The binder covers a largely hydrophobic surface on a GGDEF domain-containing protein from Melaminivora jejuensis. Strands form the floor of this site, helices and loops border it, and one strand offers its backbone for hydrogen bonding. Everything said here about binding, structures and outcomes alike, comes from computational prediction rather than measurement.

The target sequence, which may be one domain of the protein: MALSRRHGIPLALVAIDIDHFKAINDTHGHLVGDQVLRAFADTCRQALRSTDLCARTGGEEFCVLLPATDLGGARTMAERIRDQVTRLRLDAQTDAAAELRVSASFGLACSSERTPVFDALFSHADQALYAAKRAGRNRVAAWEELLRPPSE

The starting design, a 64-residue minibinder: NSDELKVKNVKALNDNDEKELIAIVSKQKGVLSVEPMGDKIFEGKYALSHIKAVFDGLIKLINQ

At the outset, the binder's loop residues Lys40 and Phe42 pair through their backbones with the target's Cys54 and Arg56. A binder helix lies alongside, turning Leu48, Ile51 and Phe55, among others, toward the target. Each step makes one substitution in the best design so far, the incumbent, and is judged against it.

The first step is I51Y. The binder's Ile51 rests against the target's Leu53, Cys54, Ala55, Leu65 and Phe118. With I51Y, the predictions suggest, the binder may well bind less avidly. The variant cannot be placed reliably on the target, so its contacts are unknown. A bulky ring with a polar hydroxyl probably suits this nonpolar hollow poorly.

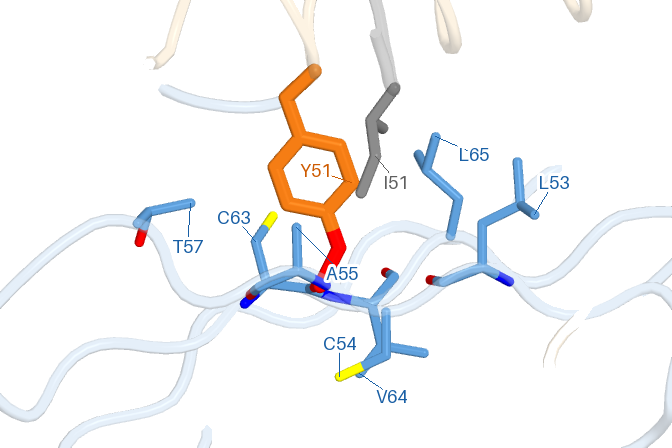
I51Y, with the old side chain gray, the new one orange and target residues, including Leu53, Ala55 and Leu65, blue. In every panel, a dashed line is a polar contact in that particular model; a bond that most other predictions lack is treated as absent in the text.

I51L replaces the same isoleucine, seated on those strand residues and the target's Phe118, with its isomer. The binder bearing I51L is predicted to engage the target more tightly than the incumbent does, and it takes over. Leu51 keeps the target's Leu53, Ala55 and Phe118, gives up Cys54 and Leu65, and reaches Cys63. The pose shifts, bringing the binder's Leu21 against the target's Ile9 and Ala68 while costing the binder's Lys40 its side-chain hydrogen bonds. Branching farther from the backbone may let the same volume fit better.

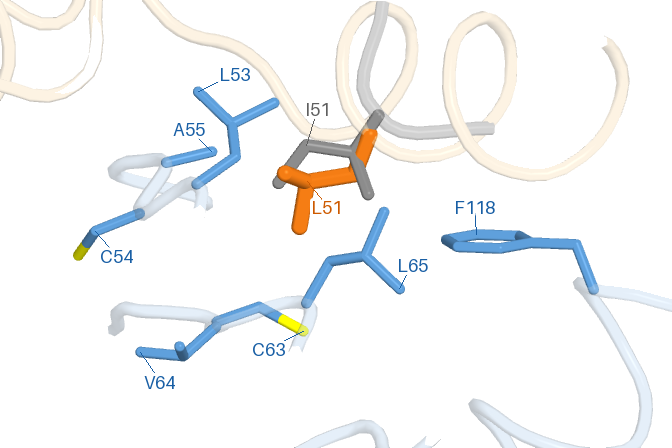
I51L among the target's Leu53, Ala55, Cys63, Leu65 and Phe118.

Farther along the helix, I62L alters a residue that touches the target's Ile9. Predicted affinity is essentially flat, and the incumbent stays. Leu62 keeps Ile9 and adds the target's Leu3, but the binder shifts, and its Tyr46 loses a backbone hydrogen bond with the target's Arg56. Gains and losses may cancel.

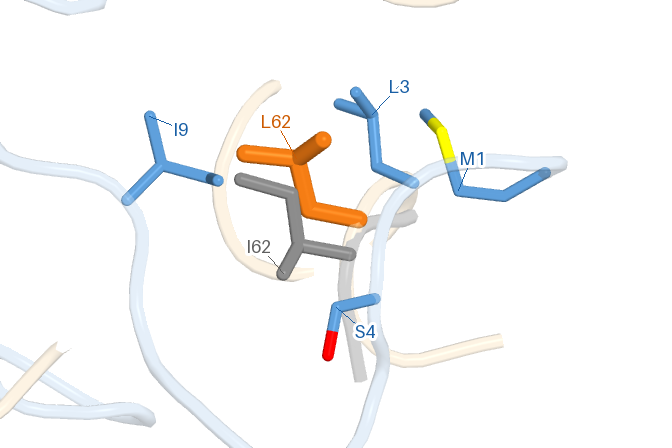
I62L beside the target's Met1, Leu3, Ser4 and Ile9.

L51A shortens the leucine that meets the target's Leu53, Ala55, Cys63 and Phe118. With L51A, the binder is expected to bind far less avidly. No dependable complex emerges. A lone methyl group presumably leaves a gap between the helix and the strands beneath it.

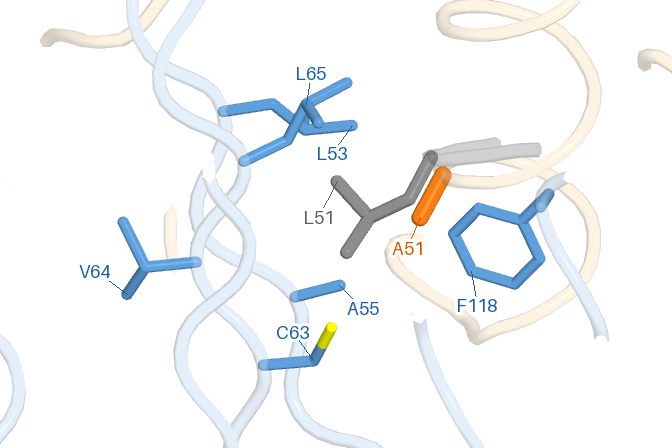
L51A with the target's Leu53, Ala55, Cys63 and Phe118.

F55L changes the helix residue whose ring lies among the target's Leu11, Leu65, Pro116, Val117, Phe118 and Leu121. The binder bearing F55L is predicted to engage the target much less tightly than the incumbent does. Its position on the target is uncertain. Leucine preserves hydrophobic character, so the likely deficit is shape, since it cannot reproduce the broad face of a ring.

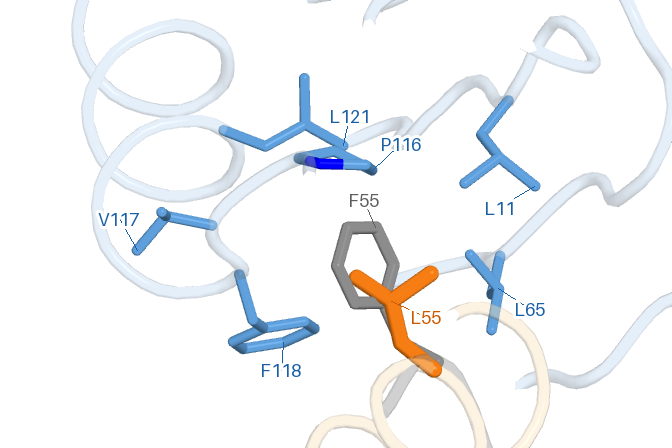
F55L amid the target's Leu11, Leu65, Pro116, Val117, Phe118 and Leu121.

Near the start of the helix, L48H replaces a leucine in contact with the target's Thr57, Cys63, Phe118 and Phe122. Computed affinity goes down. The model settles on no trustworthy arrangement, but a plausible cost is the burial of histidine's nitrogens, which would give up water for mostly nonpolar neighbours.

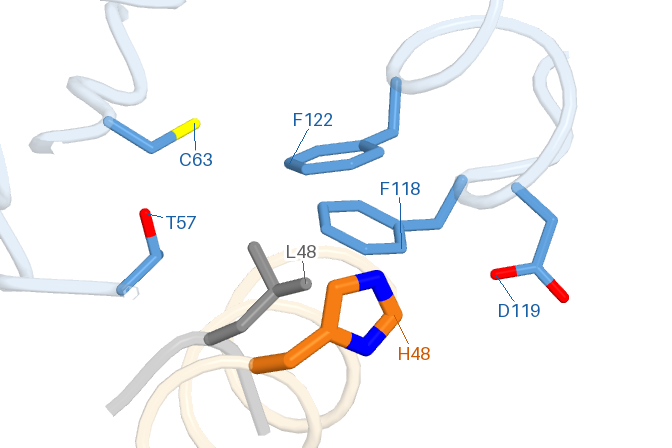
L48H near the target's Thr57, Cys63, Phe118, Asp119 and Phe122.

L48F puts a phenyl ring where that leucine meets the same target residues, including Phe118 and Phe122. With L48F, the modelled binder may well bind less avidly. New contacts cannot be assigned with confidence. Aromatic neighbours do not guarantee room for another ring, and this one may be too large or rigid.

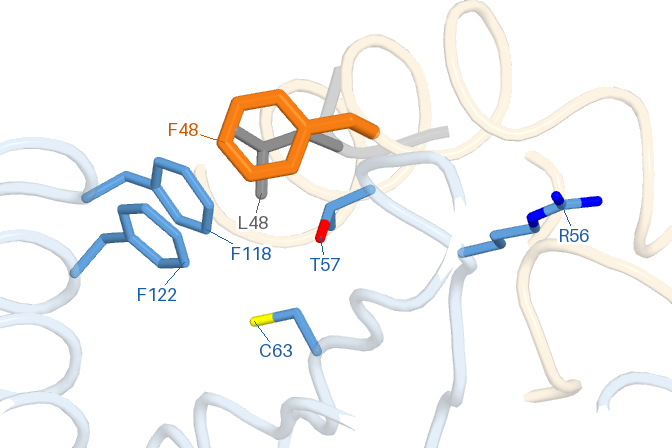
L48F alongside the target's Arg56, Thr57, Cys63, Phe118 and Phe122.

V10I moves to the binder's first strand, where Val10 only grazes the target's Ala68. The binder bearing V10I is predicted to engage the target about as tightly as the incumbent, which is retained. Ile10 finds no lasting partner, and some packing elsewhere lapses, including that of the binder's Val25 on the target's Pro67. These contacts appear to contribute little.

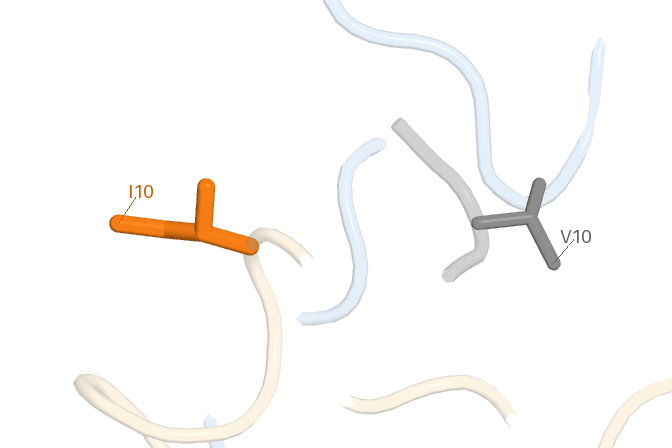
V10I, with the old binder laid onto the new pose and no target residue close enough to draw.

L48E introduces a carboxylate in place of the leucine lying against the target's Thr57, Cys63, Phe118 and Phe122. Predicted affinity falls. No binding mode is well defined. Removing water from a charged group is expensive, and this patch seems to offer no opposite charge in compensation.

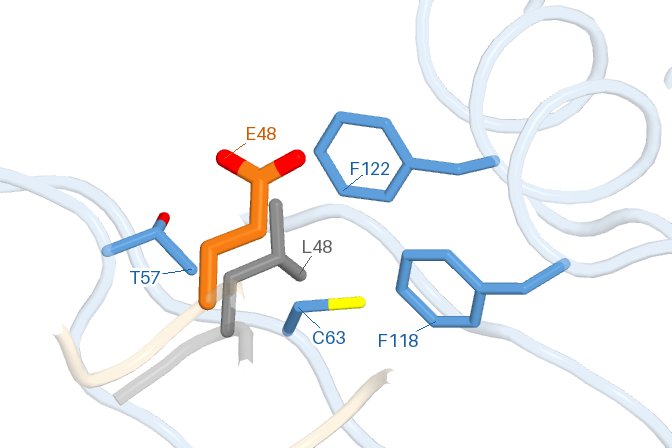
L48E facing the target's Thr57, Cys63, Phe118 and Phe122.

L51F exchanges the leucine over the target's Leu53, Ala55, Cys63 and Phe118 for an aromatic residue. With L51F, the binder is expected to bind less avidly. The geometry of the complex is unresolved. Since phenylalanine lacks tyrosine's hydroxyl and is also disfavoured, ring bulk is the simplest explanation for both results.

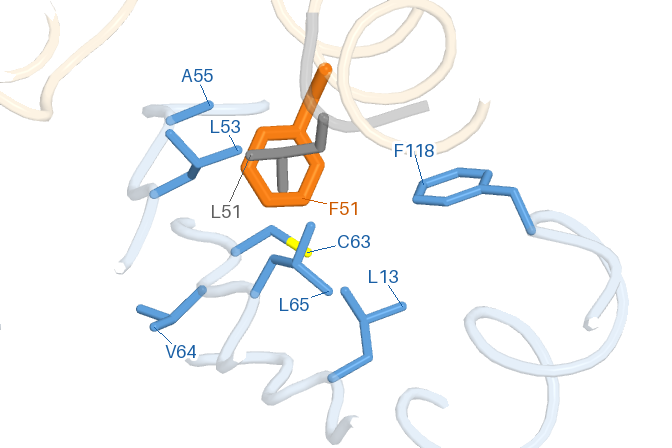
L51F with the target's Leu13, Leu53, Cys63, Leu65 and Phe118.

K52W alters the next helix residue, a lysine that leans on the target's Phe118. The binder bearing K52W is predicted to engage the target far less tightly than the incumbent does. It adopts no convincing pose. Lysine can pack with its flexible hydrocarbon stem while keeping its charge in water, whereas a rigid indole may crowd the target.

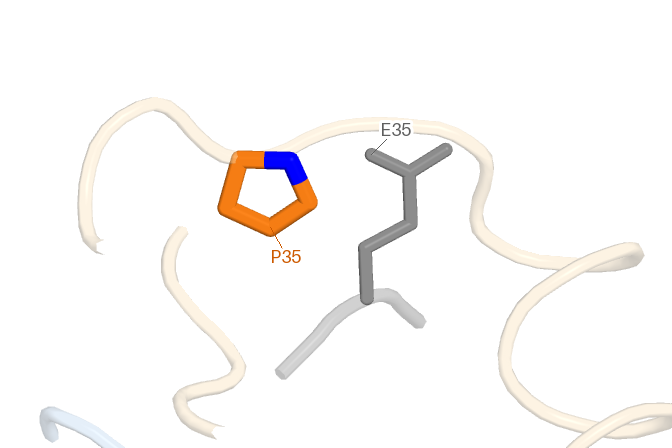
K52W, with the variant laid onto the earlier design's pose, beside the target's Val117, Phe118 and Asp119.

In the binder's third strand, E35P replaces a glutamate that has no persistent contact with the target. Computed affinity is about level, so the substitution is not kept. Pro35 also has no steady partner, although the pose shifts and the binder's Leu21 leaves the target's Ile9 and Ala68. The backbone here apparently tolerates proline's restricted geometry without profiting from it.

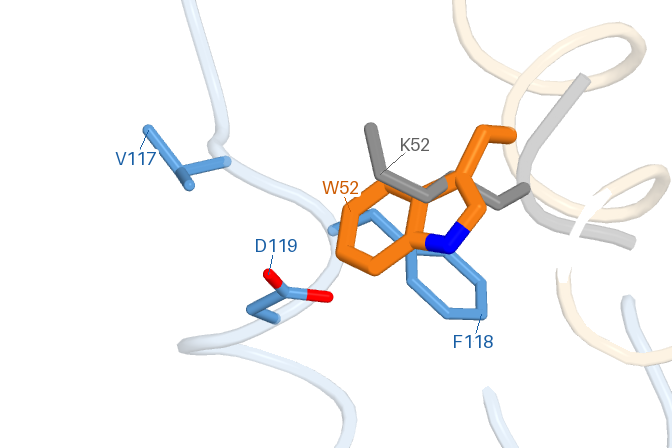
E35P, with the old binder superposed on the new pose and no target residue within drawing range.

L48I moves the branch point of the leucine that touches the target's Thr57, Cys63, Phe118 and Phe122. With L48I, the modelled binder may well bind much as before, and Leu48 stays. Ile48 keeps the same partners, while the binder's Asp39 gains a salt bridge with the target's Arg38, to no evident advantage. Taken with histidine, phenylalanine and glutamate, this suggests that the position prefers a medium-sized aliphatic group, with either branching pattern.

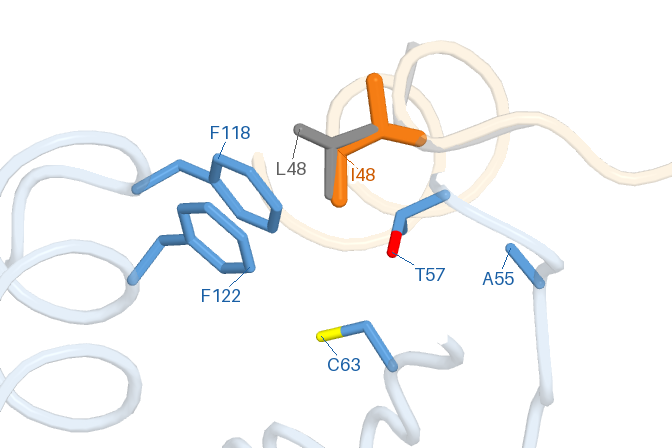
L48I against the target's Ala55, Thr57, Cys63, Phe118 and Phe122.

F55V places a compact, branched residue where the ring spans the target's Leu11, Leu65, Pro116, Val117, Phe118 and Leu121. Predicted affinity drops. The variant has no reliable placement. Like leucine, valine probably underfills the pocket, though the contacts cannot explain why the smaller residue suffers the milder loss.

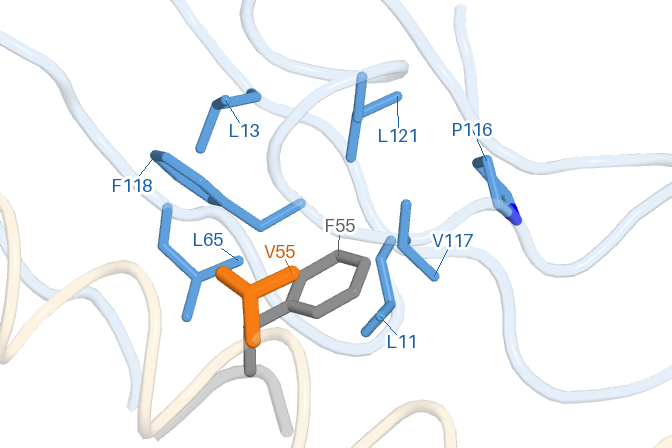
F55V surrounded by the target's Leu11, Leu13, Leu65, Pro116, Phe118 and Leu121.

I22V removes a carbon from a residue in the binder's second strand that touches the target's Thr51. The binder bearing I22V is predicted to engage the target far more tightly than the incumbent does, and replaces it. Val22 itself makes no steady target contact. The pose shifts, so that the binder's Leu32 meets the target's Ile9, its Val34 meets Thr51, and its Asp39 forms a salt bridge with Arg45. The binder's Leu21 and Val25 lose contacts. The shorter side chain may allow the third strand to settle against the target.

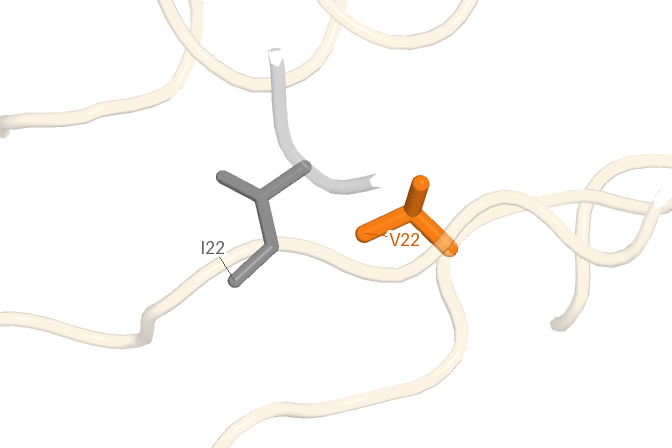
I22V, with the old binder overlaid on the new pose and no target residue near enough to show.

V7T swaps a methyl for a hydroxyl in the binder's first strand, where Val7 has no regular contact with the target. With V7T, the binder is expected to bind more avidly, and the substitution is kept. Thr7 likewise lacks a steady partner, and the binder's Ala47 loses its contact with the target's Ala55. The contacts do not explain the gain.

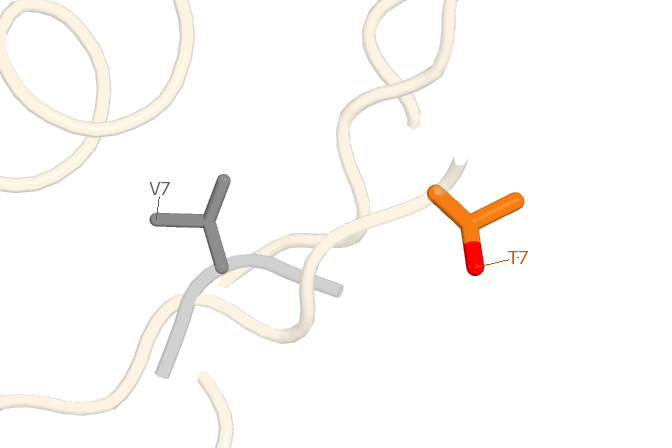
V7T, with the old binder laid onto the new pose and no target residue close enough to appear.

The best design overall carries V7T/I22V/I51L. It is predicted to bind far better than the starting design, and its interface is modelled with confidence.

Its sequence: NSDELKTKNVKALNDNDEKELVAIVSKQKGVLSVEPMGDKIFEGKYALSHLKAVFDGLIKLINQ

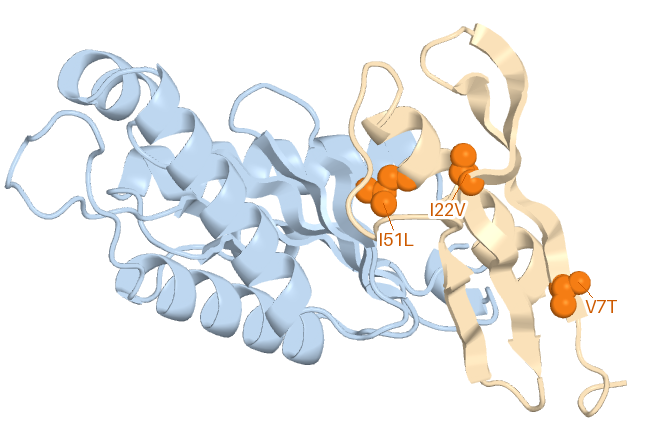
The whole final complex, with the target pale blue, the binder pale orange and the side chains changed by V7T/I22V/I51L as orange spheres.

The predictions favor a binder that lays a closely fitted hydrophobic helix across the target's strands. Binder position 48 takes leucine or isoleucine against the target's Phe118 and Phe122. Position 51 does best with leucine over the target's Leu53, Ala55 and Cys63, and position 55 with phenylalanine in the pocket lined by Leu11, Leu65 and Leu121. At position 52, lysine is preferred to tryptophan.

Beside the helix, the favored design keeps the backbone pairing of its Lys40 and Phe42 with the target's Cys54 and Arg56, and sets its acidic Asp39 and Glu43 against the target's Arg45 and Arg56, although no step tests these residues directly. Valine at binder position 22 and threonine at 7 are favored despite lacking steady target contacts. The changes to avoid, on these predictions, are rings at 48 or 51, a negative charge at 48, alanine at 51, a bulky indole at 52, and smaller aliphatic side chains at 55.